Mutating a nanobody against a nuclear transport factor 2 family protein

A lysine sits in a loop of this binding site, a positive charge beside a surface rich in prolines and phenylalanines. It belongs to our target, a nuclear transport factor 2 family protein from Paracoccaceae, and the binder facing it is a nanobody. All structures and binding changes here are computed rather than measured.

Target sequence: MGYTSFFKYMADRHLEGHDALVSRNFVFPLPIFVKDKVSVIKTEQAFRVLLAEYRATLELAGLVRTDTRQILAQRQQPDGISIAVEKQYYDINDVVCGSCQVTYFATVENDRLRFHMVEYTDIKAPMPLDQISIFKAA

Starting nanobody: QVQLQESGGGLVQAGGSLRLSCKASGIINSIPLITWYRQAPGKERELVALISRAGLAKTVDSVKGRFTISRDNVQNTVYLEMNNLKPEDTAVYYCNADRRGSEDDYWGQGTQVTVSS

In silico complex, binder last:
Amino acid sequence: MGYTSFFKYMADRHLEGHDALVSRNFVFPLPIFVKDKVSVIKTEQAFRVLLAEYRATLELAGLVRTDTRQILAQRQQPDGISIAVEKQYYDINDVVCGSCQVTYFATVENDRLRFHMVEYTDIKAPMPLDQISIFKAA
Amino acid sequence: QVQLQESGGGLVQAGGSLRLSCKASGIINSIPLITWYRQAPGKERELVALISRAGLAKTVDSVKGRFTISRDNVQNTVYLEMNNLKPEDTAVYYCNADRRGSEDDYWGQGTQVTVSS
């Protein structure tokens, strides 16, 4: 199963400030894991605030492009799937300035992904993710 | 109002097993997310495991392979199967319920788990 184009689409919409096109794919309450710590985002509106904080942090760090590549997709149960992607962040000079692995836990209904949980792993410096609220709790 | 009742805690020797239960009752159509936390004396409350209504489950690395979370949506009960228990698992275990459309979450009273060496 190939979802790379979908996640690239979402990353682009996020950087462009189209947070509603991103948030509509998520189910709330939404647990987000960072290093065995969880933040539960209770509403879509709260998630849009988080998306804005995330985007602002990337912009302050001078990160202008996100490259997303699917690593793995695995069926978890009859209606569940997990999709791991690698994200790499680039500055204006096309230098990689950070990376992470993100795993999305979803159900598939009518050929649509509905995301119920998110896990961030392998966060590599010098990304300033520690300034984002959910990562500070980690 | 939602009420949570934990049960199944106790004293066990290292290497032993316990099964914790978190039963949800009260006026609620469904419970979309149930989370187990634990708190040892002098430490902050920490996540152990969670499970969504769809049955998508996650456990933290420190208990991975030893603890298993499951839920029975008919009984509104979530279970934490704890195997190969270690003294560092000694804590009060709490369940927490997040309800759709509410900023408030709900906590049980906790159940003590004590693992002797």
């Amino acid at each position: 199963m190939g979802y790379t184009s979908f996640f690239k689409y979402m990353a682009d919409r996020h950087l462009e400030g189209h947070d509603a096109l991103v948030s509509r794919n998520f189910v709330f309450p939404l647990p987000i894991f960072v290093k065995d710590k969880v933040s539960v985002i209770k509403t879509e509106q709260a998630f849009r605030v988080l998306l804005a904080e995330y985007r602002a942090t990337l912009e302050l760090a001078g990160l202008v492009r996100t490259d997303t590549r699917q690593i793995l997709a695995q069926r978890q149960q009859p209606d569940g799937i997990s999709i791991a992607v690698e994200k790499q962040y680039y500055d204006i000079n096309d230098v990689v300035c950070g990376s992470c692995q993100v795993t999305y836990f979803a159900t598939v209904e009518n050929d649509r992904l509905r995301f119920h949980m998110v896990e961030y792993t392998d966060i590599k410096a010098p990304m300033p993710l520690d300034q984002i609220s959910i990562f500070k709790a980690a | 109002q939602v009420q949570l009742q934990e049960s199944g805690g106790g004293l066990v020797q290292a290497g032993g097993s316990l099964r914790l239960s978190c039963k949800a009752s009260g006026i609620i159509n469904s419970i979309p997310l149930i989370t187990w936390y634990r708190q040892a004396p002098g430490k902050e409350r920490e996540l152990v495991a969670l499970i969504s209504r769809a049955g998508l489950a996650k456990t933290v690395d420190s208990v991975k392979g030893r603890f298993t979370i499951s839920r029975d949506n008919v009984q509104n009960t979530v279970y934490l199967e704890m195997n190969n228990l270690k003294p560092e698992d000694t804590a009060v275990y709490y369940c927490n319920a997040d309800r759709r459309g509410s900023e408030d979450d709900y906590w049980g009273q906790g159940t003590q788990v004590t693992v002797s060496s």

Numbering runs sequentially along each chain, with no antibody scheme. In the starting model, the nanobody's L33, L47 and L50 cover a hydrophobic stretch including target P29, P31 and F33. Binder D98 and D105 form salt bridges with the lysine, K42, while binder K58 pairs with target E119. Each mutant is made from the best nanobody so far, called the parent, and compared with it.

1. Problem: What does S102→L do in CDR3? Solution: It is predicted to be neutral. The serine only grazes target K42, and the leucine finds no lasting partner, so its extra hydrophobic surface seems to go unused. The parent stays.

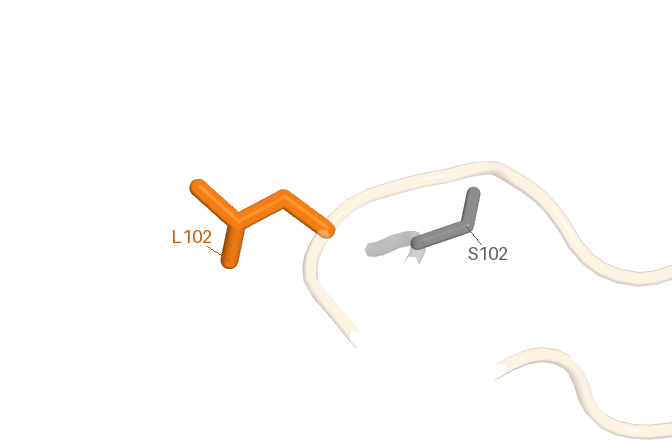
S102→L with no target residue near enough to draw; close-ups show old side chains in gray, new ones in orange and target residues in blue. These views use one predicted model apiece and draw its polar contacts as dashes; the text counts only contacts that most of the models share.

2. Problem: How does the charge reversal D98→R fare in CDR3? Solution: The prediction is deleterious, and the mutation is dropped. The aspartate rests against target P29 and forms a salt bridge with K42, whereas the mutant cannot be placed reliably. A long, positive side chain probably sits poorly beside that lysine.

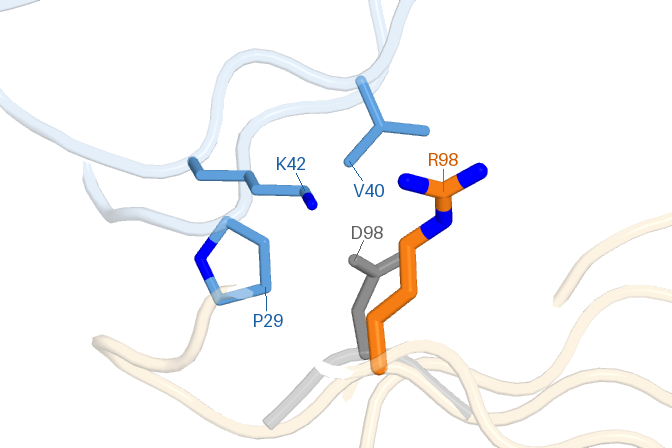
D98→R with target P29, V40 and K42.

3. Problem: What follows from E103→S in CDR3? Solution: This change is predicted to be neutral and is not kept. The glutamate's faint contacts with target K42 and T43 disappear, while binder R100 settles against target F28. In this parent, the glutamate appears to contribute little.

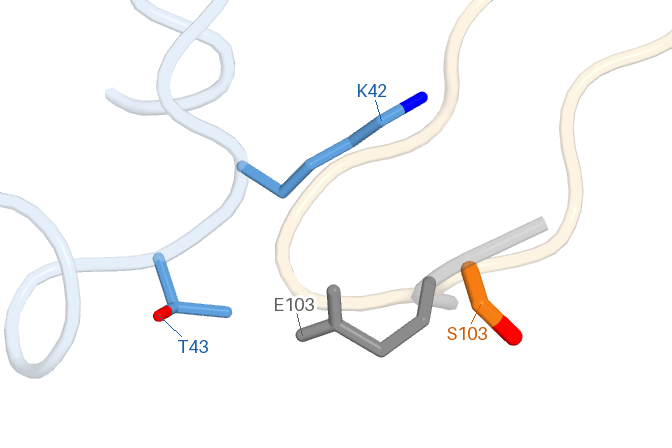
E103→S with target K42 and T43.

4. Problem: What about D98→N + R100→M, both in CDR3? Solution: Together they are predicted to be neutral, leaving the parent in place. N98 keeps the contact with target P29 but loses the salt bridge to K42. M100 skims target F28, as the arginine does, and also P29, while binder K58 gains contact with target M117. The salt bridge may be dispensable, although the other changes could be masking its loss.

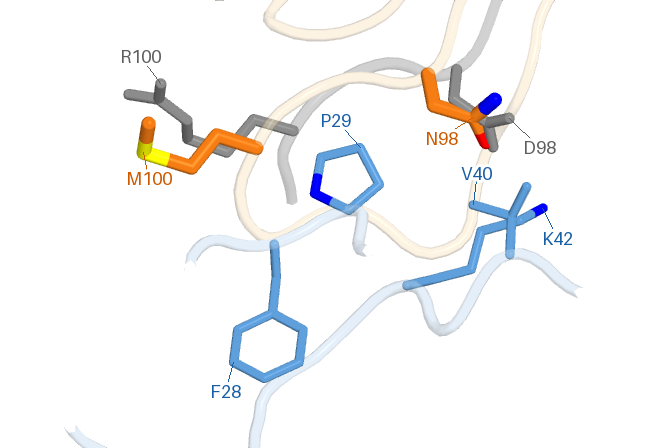
D98→N + R100→M with target F28, P29, V40 and K42.

5. Problem: How does E103→T compare with the parent? Solution: Neutral is the prediction, so it is set aside. Threonine keeps a marginal contact with target K42 and loses the one with T43, and binder R100 comes near the similarly charged target R114. As with serine, removing this loosely engaged CDR3 charge seems to matter little.

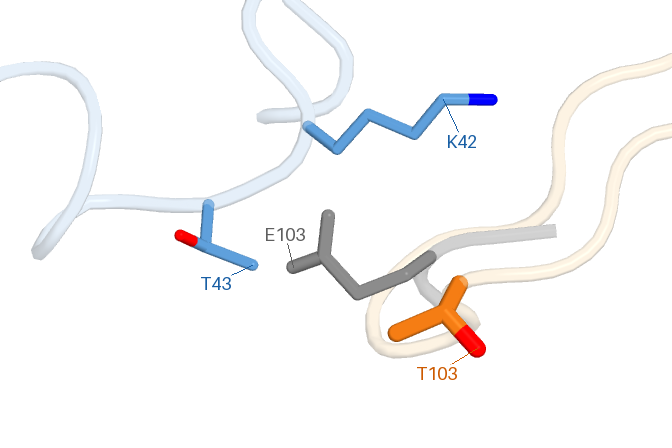
E103→T with target K42 and T43.

6. Problem: What happens with A54→D + L56→R + R100→K + D104→N, across CDR2 and CDR3? Solution: The set is predicted to be deleterious and is discarded. In the parent, L56 lies against target F105, A106 and H116, while the other three residues only brush the target. The mutant has no dependable binding geometry. Putting a charge into the leucine's largely nonpolar surroundings is a plausible cause, but no mutation can be singled out.

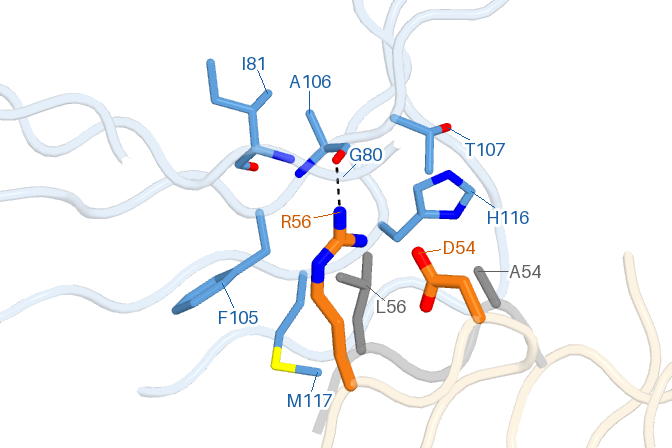
L56→R + A54→D with target residues including F105, A106, T107 and H116.

7. Problem: What is the effect of L50→F in CDR2? Solution: It is predicted to be strongly deleterious, so leucine stays. L50 nestles against target P31, F33 and M117, and with phenylalanine the model cannot settle on an arrangement. Both side chains are hydrophobic, which suggests that size or shape matters here.

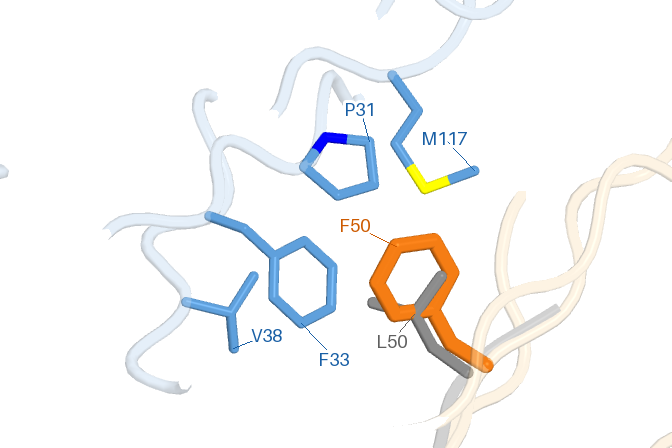
L50→F with target P31, F33, V38 and M117.

8. Problem: What does R100→H do in CDR3? Solution: It is predicted to be beneficial, and this mutant becomes the parent. Where arginine makes only glancing contact with target F28, histidine forms a hydrogen bond to that residue's backbone. The shorter side chain may hold a polar group at a more suitable distance from the target loop.

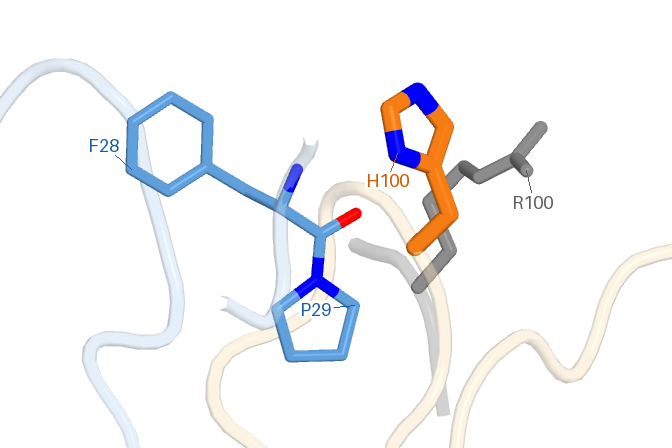
R100→H with target F28 and P29.

9. Problem: How does K58→V fare in CDR2? Solution: The predicted effect is strongly deleterious, and the lysine is retained. K58 lies along target F33, M117 and E119, forming a salt bridge with the last. The valine mutant yields no trustworthy complex. Short and uncharged, valine probably cannot replace either the lysine's long hydrocarbon stem or its positive tip.

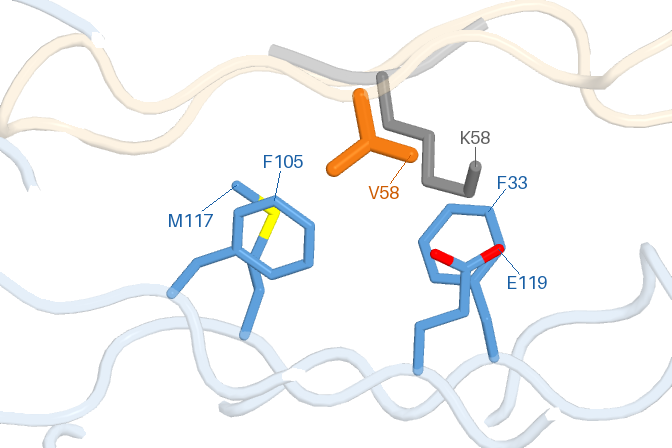
K58→V with target F33, F105, M117 and E119.

10. Problem: What comes of L56→F in CDR2? Solution: This mutation is predicted to be beneficial and joins the parent. Phenylalanine keeps the leucine's contacts with target F105, A106 and H116 and extends to Q76, G80 and T107. Elsewhere, binder A54 meets target H116, and target D36 gains a contact with binder V60 and a backbone hydrogen bond with binder D61. This patch seems broad enough to reward an aromatic ring.

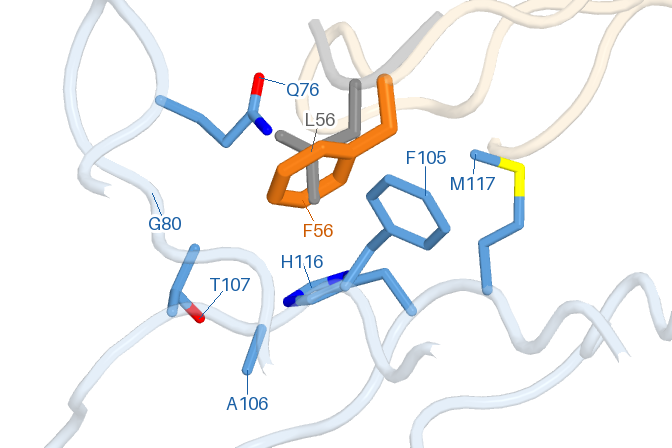
L56→F with target residues including Q76, G80, F105, A106, T107 and H116.

11. Problem: What about A57→T + G101→N, in CDR2 and CDR3? Solution: The pair is predicted to be beneficial, and both carry forward. T57, like the alanine, hardly reaches target M117. Glycine 101 has no stable partner, but N101 makes a backbone-to-backbone hydrogen bond with target F28, leans on T43 and hydrogen bonds to the E44 backbone. Binder S102 also pairs its backbone with that of target K42, although binder F56 and D98 lose contact with target T107 and V40, respectively. The new bonds point to N101 as the likelier contributor, but neither mutation is tested alone.

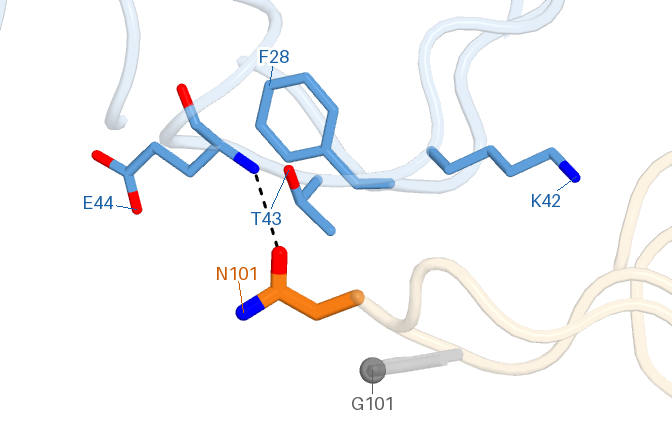
G101→N with target F28, K42, T43 and E44.

12. Problem: How does L50→F + A54→Q + R99→L + E103→D, across CDR2 and CDR3, compare? Solution: It is predicted to be strongly deleterious, and the parent stands. F50 keeps target P31 and F33 and adds M117, which binder F56 also reaches. Q54 adds a hydrogen bond to target H116, and position 99 still only skirts target P29. However, D103 loses the hydrogen bond that E103 makes to target T43 in this parent. Binder N101 loses its hold on target F28 and T43, as does binder L33 on target V40. A loosened CDR3 may be responsible, as may L50→F, which is unfavorable alone in an earlier parent.

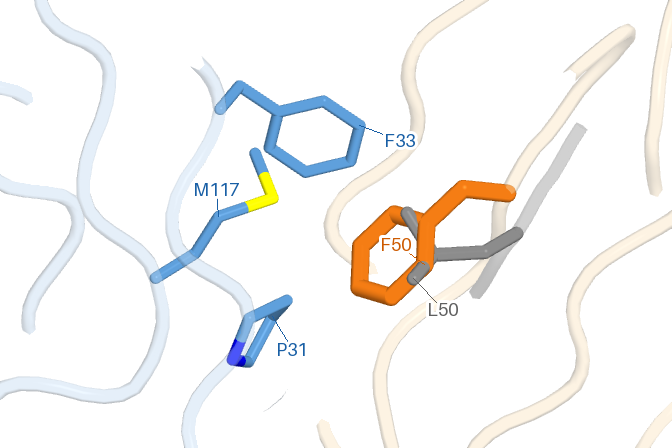
L50→F with target P31, F33 and M117.

13. Problem: What follows from F56→V + N101→F, in CDR2 and CDR3? Solution: A strongly deleterious effect is predicted, so neither is kept. In the parent, F56 covers the patch around target F105, and N101 bonds to the backbones of target F28 and E44. The mutant's placement is uncertain. Valine may be too small for the patch, and phenylalanine lacks asparagine's polar amide, but their effects cannot be separated.

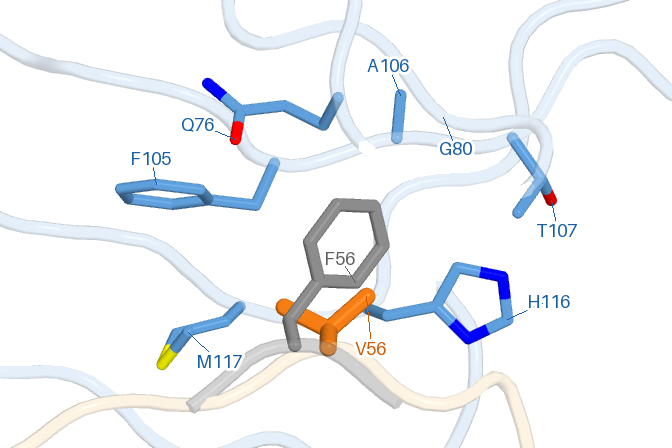
F56→V with target residues including Q76, G80, F105, A106 and H116.

14. Problem: What happens with L33→E + S52→F + R99→T + S102→F, spanning all three CDRs? Solution: This mutant is predicted to be strongly deleterious and is dropped. The parent's L33 contacts target P29, P31 and V40, and its S102 has a backbone hydrogen bond with target K42. Binder S52 and R99 lightly touch target H116 and P29, respectively. No reliable complex emerges for the mutant. Burying a glutamate among prolines and valine is a likely cost, though the other mutations may contribute.

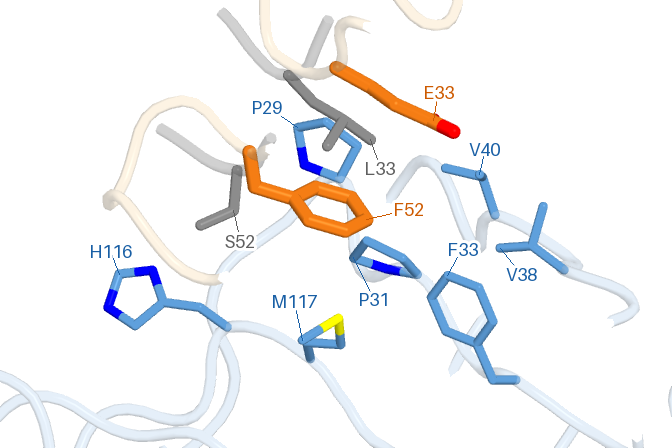
L33→E + S52→F with target residues including P29, P31, V40, H116 and M117.

15. Problem: What is the effect of P32→E + S52→L + S102→E + D105→E, also spanning all three CDRs? Solution: The combination is predicted to be beneficial, and all four are kept. E32 rests against target P29, whereas this parent's proline has no consistent contact. L52 turns the serine's slight touch on target H116 into close contact with P31, H116 and M117. E102 gives up the backbone bond to target K42, while E105 preserves the salt bridge to it. Added hydrophobic contact at 52 is a reasonable explanation, but the gain belongs to the set.

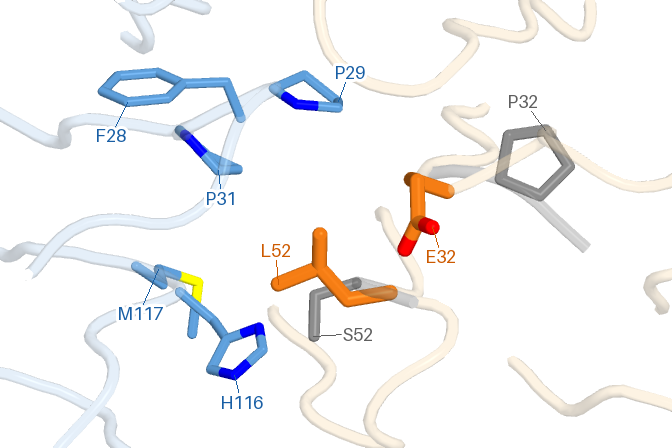
S52→L + P32→E with target F28, P29, P31, H116 and M117.

The best design is mutant 15, which carries P32→E + S52→L + L56→F + A57→T + R100→H + G101→N + S102→E + D105→E. It is predicted to bind far better than the starting nanobody, and its interface is modelled with confidence.

Final nanobody: QVQLQESGGGLVQAGGSLRLSCKASGIINSIELITWYRQAPGKERELVALILRAGFTKTVDSVKGRFTISRDNVQNTVYLEMNNLKPEDTAVYYCNADRHNEEDEYWGQGTQVTVSS

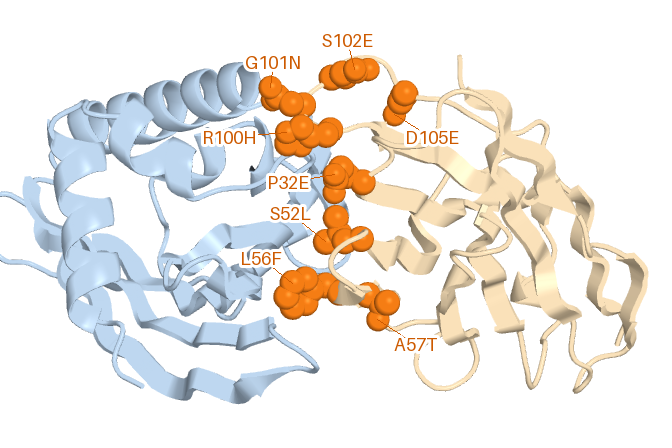
The whole final complex, with the target in pale blue, the binder in pale orange and side chains that differ from the start as orange spheres.

What does this target want from a binder? The predictions favor leucines at binder positions 33, 47, 50 and 52, covering the hydrophobic surface around target P29, P31, F33 and M117. They favor an aromatic ring at binder 56, against target F105 and H116, and a long, positive side chain at binder 58 to reach target E119.

In CDR3, the preference is for polar residues. Binder H100 and N101 hydrogen bond to the target backbone, binder E103 bonds to target T43, and acids at binder 98 and 105 pair with target K42. Of the retained mutations, only R100→H and L56→F show a predicted benefit on their own.

The predictions argue against phenylalanine at binder 50, valine at 58 and arginine at 98. With less certainty, because the evidence comes from combined mutations, they also discourage a charge at 33 or 56, a small side chain at 56 and a bulky hydrophobic one at 101.